The target is a DUF5615 domain-containing protein from the Patescibacteria group.

Target sequence: MTLFLLDENLSPHLAIWLRHLGYAAKVARETNLKGRSDEDVVRWAQKHKAVILTSDLDFGEFFYGKSLGAFGVIILRSRSQGIDSFKKILKTLHAGKVLKDKRLISSLLVADENNYRWRKFNIE

Starting minibinder sequence: FRMTPALRRELRELLGQVFEAQDRLGPSTDPAAHAEYDAIFERVMDEMDEAVRRARREERRRQ

Computed backbone of the complex, before any changes:
Amino acid sequence: MTLFLLDENLSPHLAIWLRHLGYAAKVARETNLKGRSDEDVVRWAQKHKAVILTSDLDFGEFFYGKSLGAFGVIILRSRSQGIDSFKKILKTLHAGKVLKDKRLISSLLVADENNYRWRKFNIE
Amino acid sequence: FRMTPALRRELRELLGQVFEAQDRLGPSTDPAAHAEYDAIFERVMDEMDEAVRRARREERRRQ
């Protein structure tokens, strides 16, 4: 079962909604990560084999910078930044069985309401 | 390996190109627009990989 870690900027209601779809989900503020750096969030996700859900572009930099090692992150992009837009994106990923793919824990996925693309972490 | 502020800024600028392309091309229903986005995504990801590889080679050379 995939565990998702929602960063502080995402609504906690999104985590509740993901749980109704059968996924494990935690919001960063509900853990010991409140007020912690993005690096701390990545380390927590690595330790717990969680996929980070965020609207923050910094995680893309951390992913490709390779300074922290492999981790999984979905960057949700929406002009409205509203929970309905994020739900729509996640519904599409769920229907495509992307959210259950074990490769997500080592991938960068960029998604909006229209499409998504992803790339696996390359250690070399 | 440590990511320098300059490398971090370069990666952010490269990712910005993906996000701009997604915003401009994503709403279209035209398969050509989606193919253009695909190409931009892959090119930018390759450029980010190369920027990191270059930085790692430079760090090893100084050691």
């Amino acid at each position: 079962m995939t565990l998702f870690l929602l960063d502080e900027n995402l609504s906690p209601h999104l985590a509740i909604w993901l749980r109704h779809l059968g996924y494990a989900a935690k919001v960063a503020r509900e853990t010991n990560l409140k007020g912690r750096s993005d690096e701390d969030v990545v380390r927590w996700a690595q330790k717990h084999k969680a996929v980070i859900l965020t609207s923050d572009l910094d995680f893309g930099e951390f992913f490709y910078g390779k300074s922290l090692g492999a981790f999984g992150v979905i960057i949700l992009r929406s002009r409205s930044q509203g929970i309905d837009s994020f739900k729509k994106i996640l519904k599409t990923l769920h229907a495509g069985k992307v959210l259950k793919d074990k490769r997500l824990i080592s991938s960068l996925l960029v998604a909006d309401e229209n499409n998504y693309r992803w790339r696996k972490f390359n250690i070399e | 390996f440590r990511m320098t502020p300059a490398l971090r800024r370069e990666l952010r600028e490269l990712l910005g190109q993906v996000f701009e392309a997604q915003d401009r091309l994503g709403p279209s229903t035209d398969p050509a627009a989606h193919a253009e986005y695909d190409a931009i995504f892959e090119r930018v990801m390759d450029e980010m990989d190369e920027a990191v590889r270059r930085a790692r080679r430079e760090e090893r050379r100084r050691q």

All structures and outcomes here come from computed predictions, not from measurements.

## Variant 1: M3L

What happens when M3L puts leucine in the binder's opening loop?

Prediction: The variant ranks lower than the starting sequence, which remains the working design. Leucine keeps methionine's contact with target G65 and adds F62, while target E61 trades binder L15 for L11. These small shifts do not explain the drop.

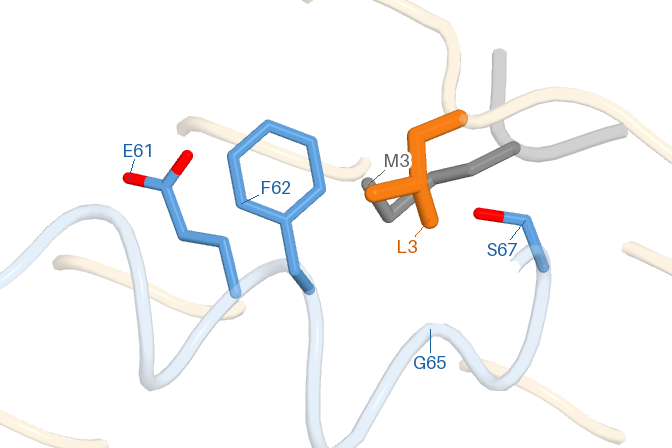
M3L near target E61, F62, G65 and S67, with the old side chain gray, the new one orange and target residues blue. Here and below, any dashes link polar atoms that lie close in one sampled model; the text goes by what most predictions agree on, which may be fewer bonds.

## Variant 2: Both helices

How does Q22M+Y37F+E42K+D49E fare?

Prediction: It ranks higher, and all four replacements enter the working design. In helix 1, M22 gives up glutamine's hydrogen bond to target R77 and lies against V110, A111 and D112, a partly nonpolar stretch that plausibly suits methionine.

In helix 2, F37 keeps tyrosine's contacts, and K42 loses a salt bridge to target R119. The longer E49 still pairs with R119, exchanging target K66 for Y64 and I123. No single replacement can take the credit.

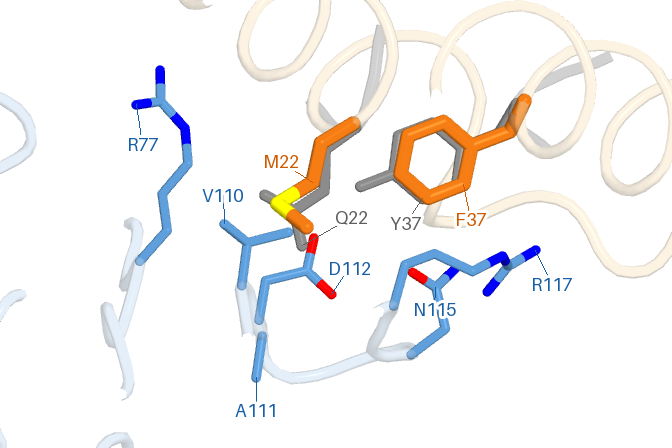
Q22M and Y37F with target R77, V110, A111, D112, N115 and R117.

## Variant 3: P27D

What does P27D do in the loop between the helices?

Prediction: Predicted affinity is higher, so D27 is kept. Proline only grazes target R79 and N114, and aspartate only grazes N114, so direct contacts offer little explanation. The loop may let the helices settle differently: binder F19, L25 and M45 gain contacts with target I75, N115 and F121, respectively, although M45 and E49 leave target Y64.

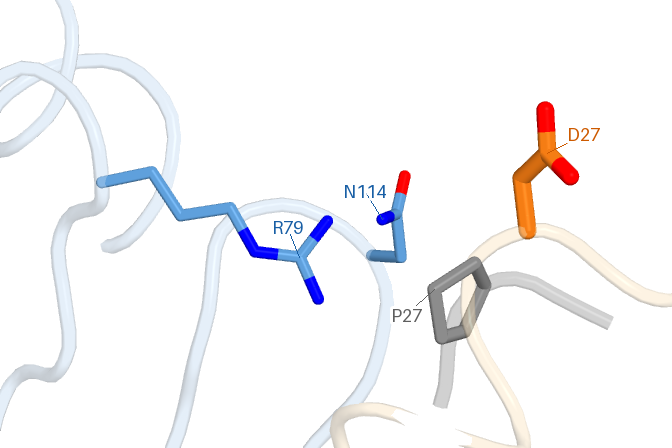
P27D beside target R79 and N114.

## Variant 4: Bulk and charge

Where does L25K+F37W+F41R+R56K rank?

Prediction: Far lower than the working design, and the binder can no longer be placed reliably on the target. Beforehand, binder F41 rests against target V110, R117, W118 and R119. An arginine between those two arginines could be repelled, though the other replacements may contribute.

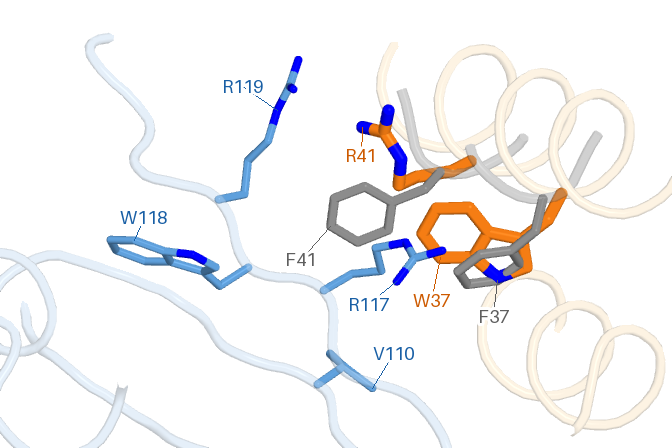
F41R and F37W with target V110, R117, W118 and R119.

## Variant 5: M22L

Does the branched side chain of M22L make a difference?

Prediction: The rank is essentially unchanged, and M22 stays. Leucine retains target A111 and D112 but loses V110 and N115, suggesting that methionine's extra reach is dispensable.

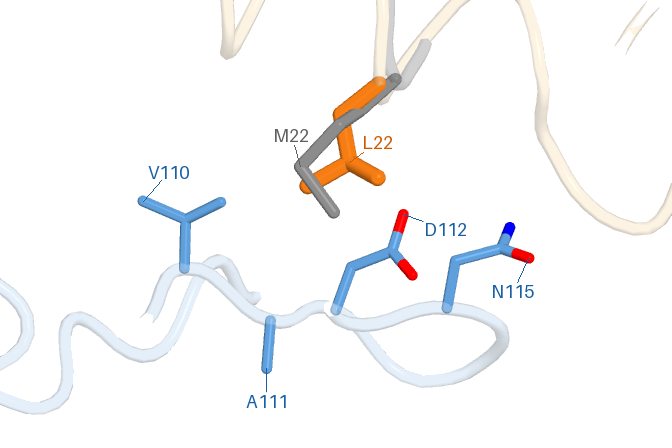
M22L against target V110, A111, D112 and N115.

## Variant 6: Positions 19 and 38

What follows from F19S+D38Y?

Prediction: The variant is predicted to bind far more weakly. Binder F19 covers target L57, I75, R77 and V110, whereas serine reaches only R77, with a hydrogen bond. Binder Y38 touches target R117 but cannot form aspartate's salt bridge. Uncovering the hydrophobic patch, losing the charge pair or both could be responsible.

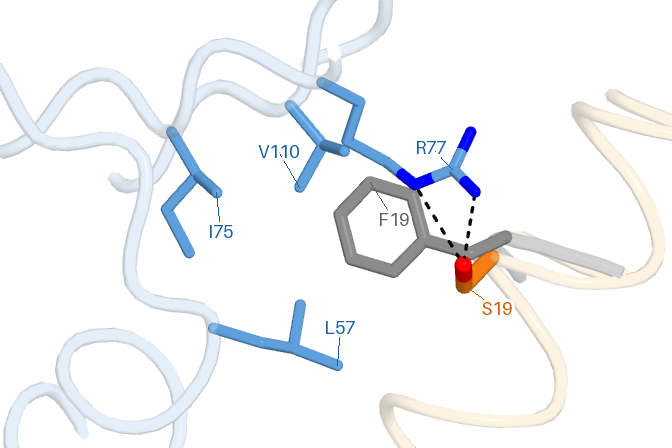
F19S with target L57, I75, R77 and V110.

## Variant 7: Loops and helices

How does M3F+R12L+G26Q+E49S compare?

Prediction: It is inferior by the score. Binder L12 touches target L57 but forfeits arginine's salt bridges to D58 and E61, and binder S49 loses the bridge to target R119. In the loops, F3 loses target F62, while Q26 preserves the backbone hydrogen bond to target N115. The missing charge pairs are a likely cause, though neither replacement is tested alone.

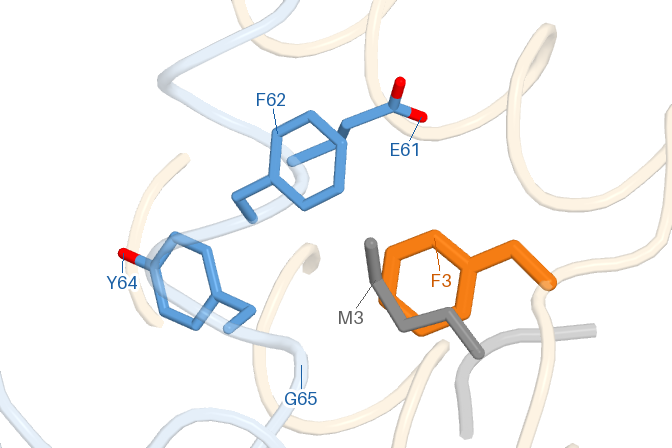
M3F near target E61, F62, Y64 and G65.

## Variant 8: Late in helix 2

Do the conservative replacements E49D+V52I matter?

Prediction: Predicted affinity is lower. Binder D49 pairs with target K66 and R119 and touches Y64, but loses F121 and I123. Binder I52 also leaves I123, touching target Y64 and G65. Reduced packing against the target's C-terminal segment may outweigh the added salt bridge.

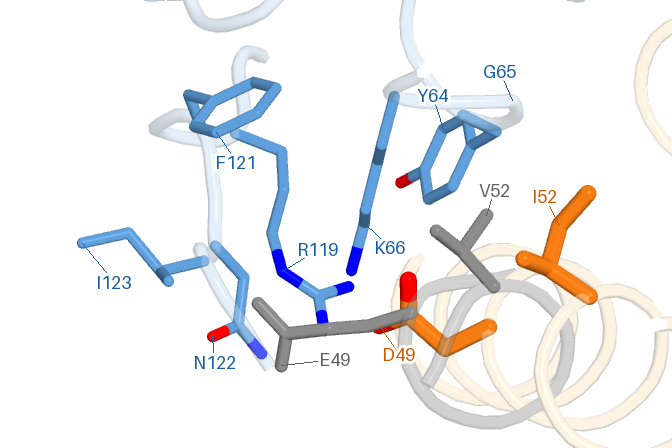
E49D+V52I among target Y64, G65, K66, R119, F121 and I123.

## Variant 9: Positions 11 and 38

What is the effect of L11R+D38W?

Prediction: The pair ranks far lower, and the binder adopts a different pose. Its R11 forms salt bridges with target D58 and E61, while its W38 replaces the bridge to target R117 with packing across L108, V110 and R117 to R119. These contacts look attractive, but they belong to a rearranged interface and do not explain the fall.

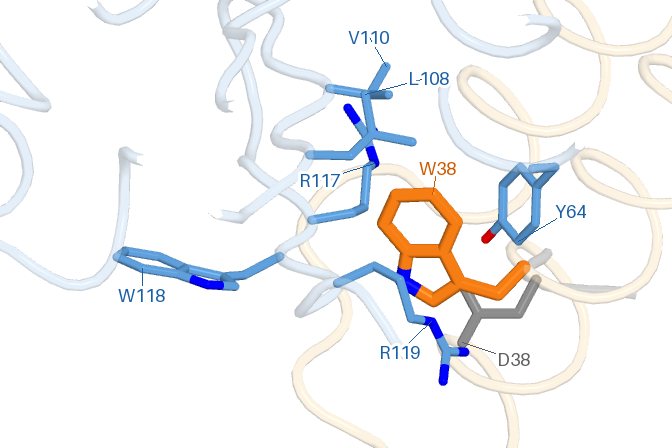
D38W with target Y64, L108, V110 and R117 to R119, the old binder overlaid on the new pose.

## Variant 10: L11R

What does L11R do alone?

Prediction: Predicted affinity is far lower, with no dependable binding arrangement. L11R is therefore enough to do the damage without D38W. Binder L11 lies against target E61, but a nearby acid does not guarantee a place for arginine. This spot probably needs a compact nonpolar side chain.

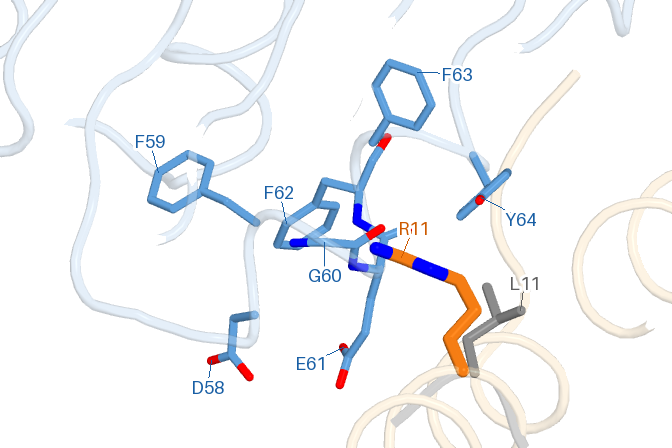
L11R overlaid on the earlier design's pose, with target D58 through Y64.

## Variant 11: Along helix 2

How does F37V+D38E+M45F+E49F turn out?

Prediction: It is far inferior by the score. Binder V37 and F45 keep their predecessors' partners, but the charge pairing changes. Binder E38 switches from target R117 to R119, which loses its bridges to binder positions 46 and 49 and now sits near the like charge of binder K42. That disruption may cost more than F49 gains by reaching target L68.

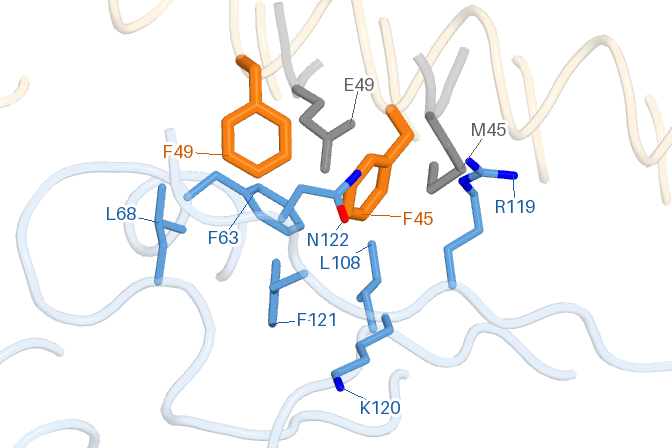
M45F and E49F with target F63, L68, L108, R119 and F121.

## Variant 12: Two phenylalanines

What comes of F1N+F19L?

Prediction: This variant is predicted to bind more tightly and becomes the working design. Binder N1 hydrogen-bonds to the backbone of target S67, where phenylalanine touched G65. Binder L19 keeps target L57 and R77 while giving up I75 and V110. Nearby, binder R8 gains a bridge to target D58, and binder L15 reaches L57. The new hydrogen bond or a better-seated helix 1 could account for the gain.

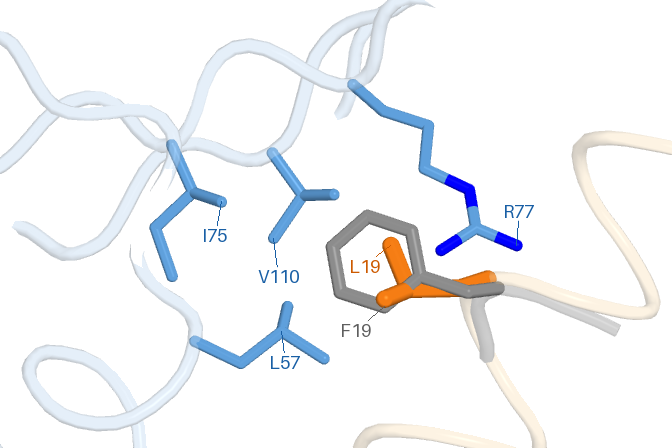
F19L beside target L57, I75, R77 and V110.

## Variant 13: R8K

Does R8K, which preserves the positive charge, change anything?

Prediction: The two designs rank about level, and R8 stays. Lysine touches target E61 without arginine's salt bridges to D58 and E61. Those bridges seem nonessential, perhaps because binder R12 engages the same acids.

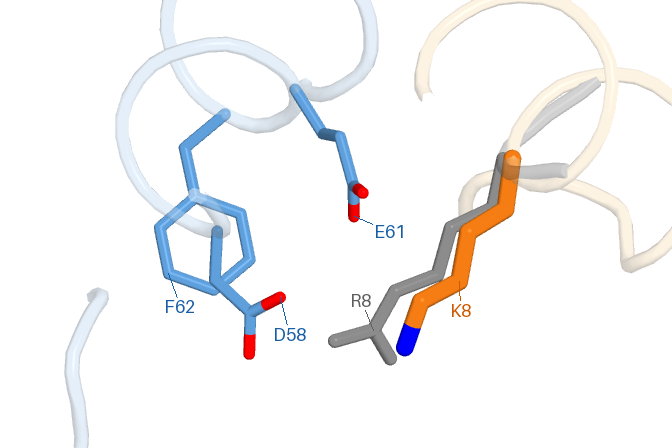
R8K with target D58, E61 and F62.

## Variant 14: R56Q

What about R56Q, toward the end of helix 2?

Prediction: Predicted affinity is much the same, and R56 is retained. Arginine hydrogen-bonds to target S67 and the E124 backbone, while glutamine merely brushes the target. Such bonds at an interface's edge may add little because water competes for them.

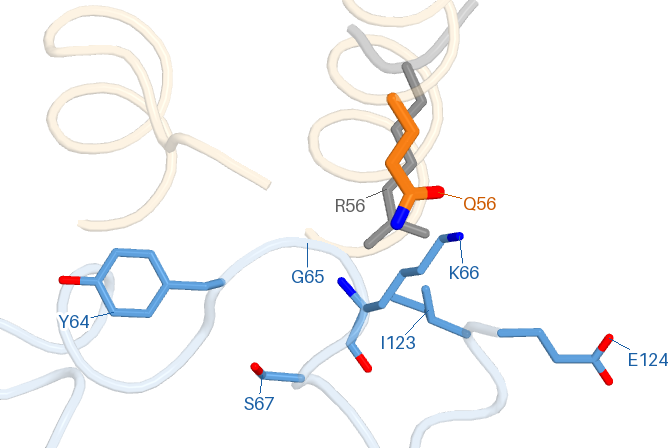
R56Q near target K66, S67, I123 and E124.

## Variant 15: Along helix 1

Where does R8M+L19K land?

Prediction: It ranks far lower. Binder M8 loses the bridges to target D58 and E61, while binder K19 leaves target L57 and brings a positive charge beside R77. Since R8K loses the same bridges harmlessly, L19K is the likelier culprit, although R8M also removes a charge.

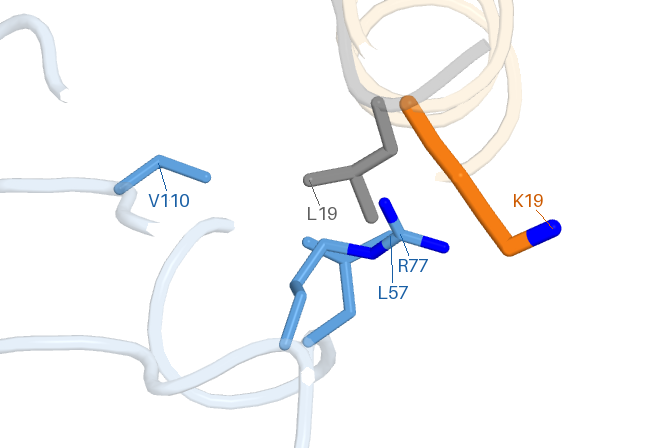
L19K with target L57, R77 and V110.

## Variant 16: L25F

How does L25F fare at the end of helix 1?

Prediction: The variant is predicted to bind more weakly. Leucine sits against target N115, but the larger ring hardly meets it, and binder H34 loses its hydrogen bond to target R117. The ring's shape may fit this corner poorly.

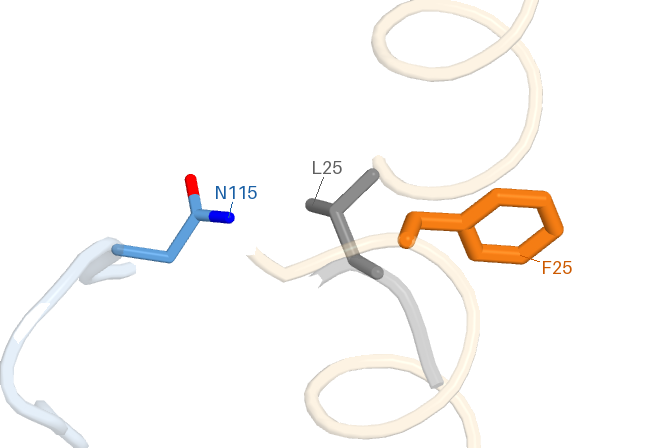
L25F beside target N115.

## Variant 17: F41Q

What happens when F41Q exchanges a ring for an amide?

Prediction: Predicted affinity is far lower. Binder F41 lies across target R117, W118 and R119, whereas glutamine scarcely reaches R117. Binder D46 also loses its bridge to R119. The ring appears to anchor helix 2 on this strand, consistent with the result for the variant containing F41R.

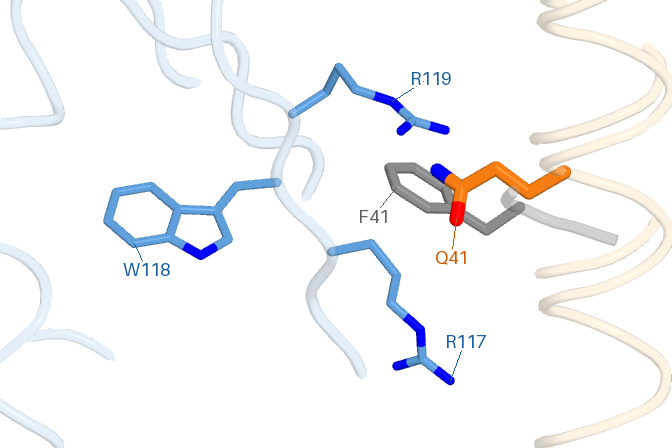
F41Q with target R117, W118 and R119.

## What this target wants

The best design is variant 12, which carries F1N+F19L+Q22M+P27D+Y37F+E42K+D49E relative to the start. It ranks far higher than the starting design, and its interface is predicted with confidence.

Final sequence: NRMTPALRRELRELLGQVLEAMDRLGDSTDPAAHAEFDAIFKRVMDEMEEAVRRARREERRRQ

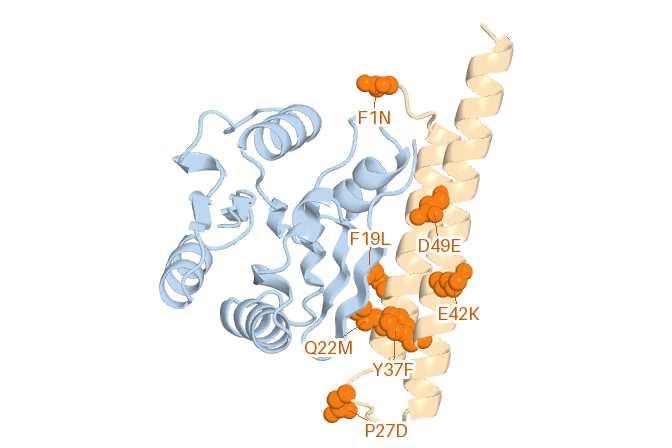
The whole final complex, with the target pale blue, the binder pale orange and side chains that differ from the start as orange spheres.

The predictions favor a hydrophobic core on the binder's two helices. The clearest cases are aromatic F41 against target R117 to R119, L11 against target E61 and Y64, and L25 beside target N115. Methionine is preferred to leucine at binder position 3, while either serves at 22. Position 19 appears to want a nonpolar residue facing target L57 and R77, though that evidence comes from combined replacements.

Around this core, the predictions favor complementary charges: binder R12 facing target D58 and E61, binder D38 facing target R117, and binder D46 and E49 facing target R119. Aspartate is preferred to proline at loop position 27, and the binder tolerates lysine at 8 and glutamine at 56.

The binder replacements to avoid, by these predictions, are arginine at 11, phenylalanine at 25, polar or charged residues at 41 and probably 19, and combinations that strip away the acidic partners of target R117 and R119.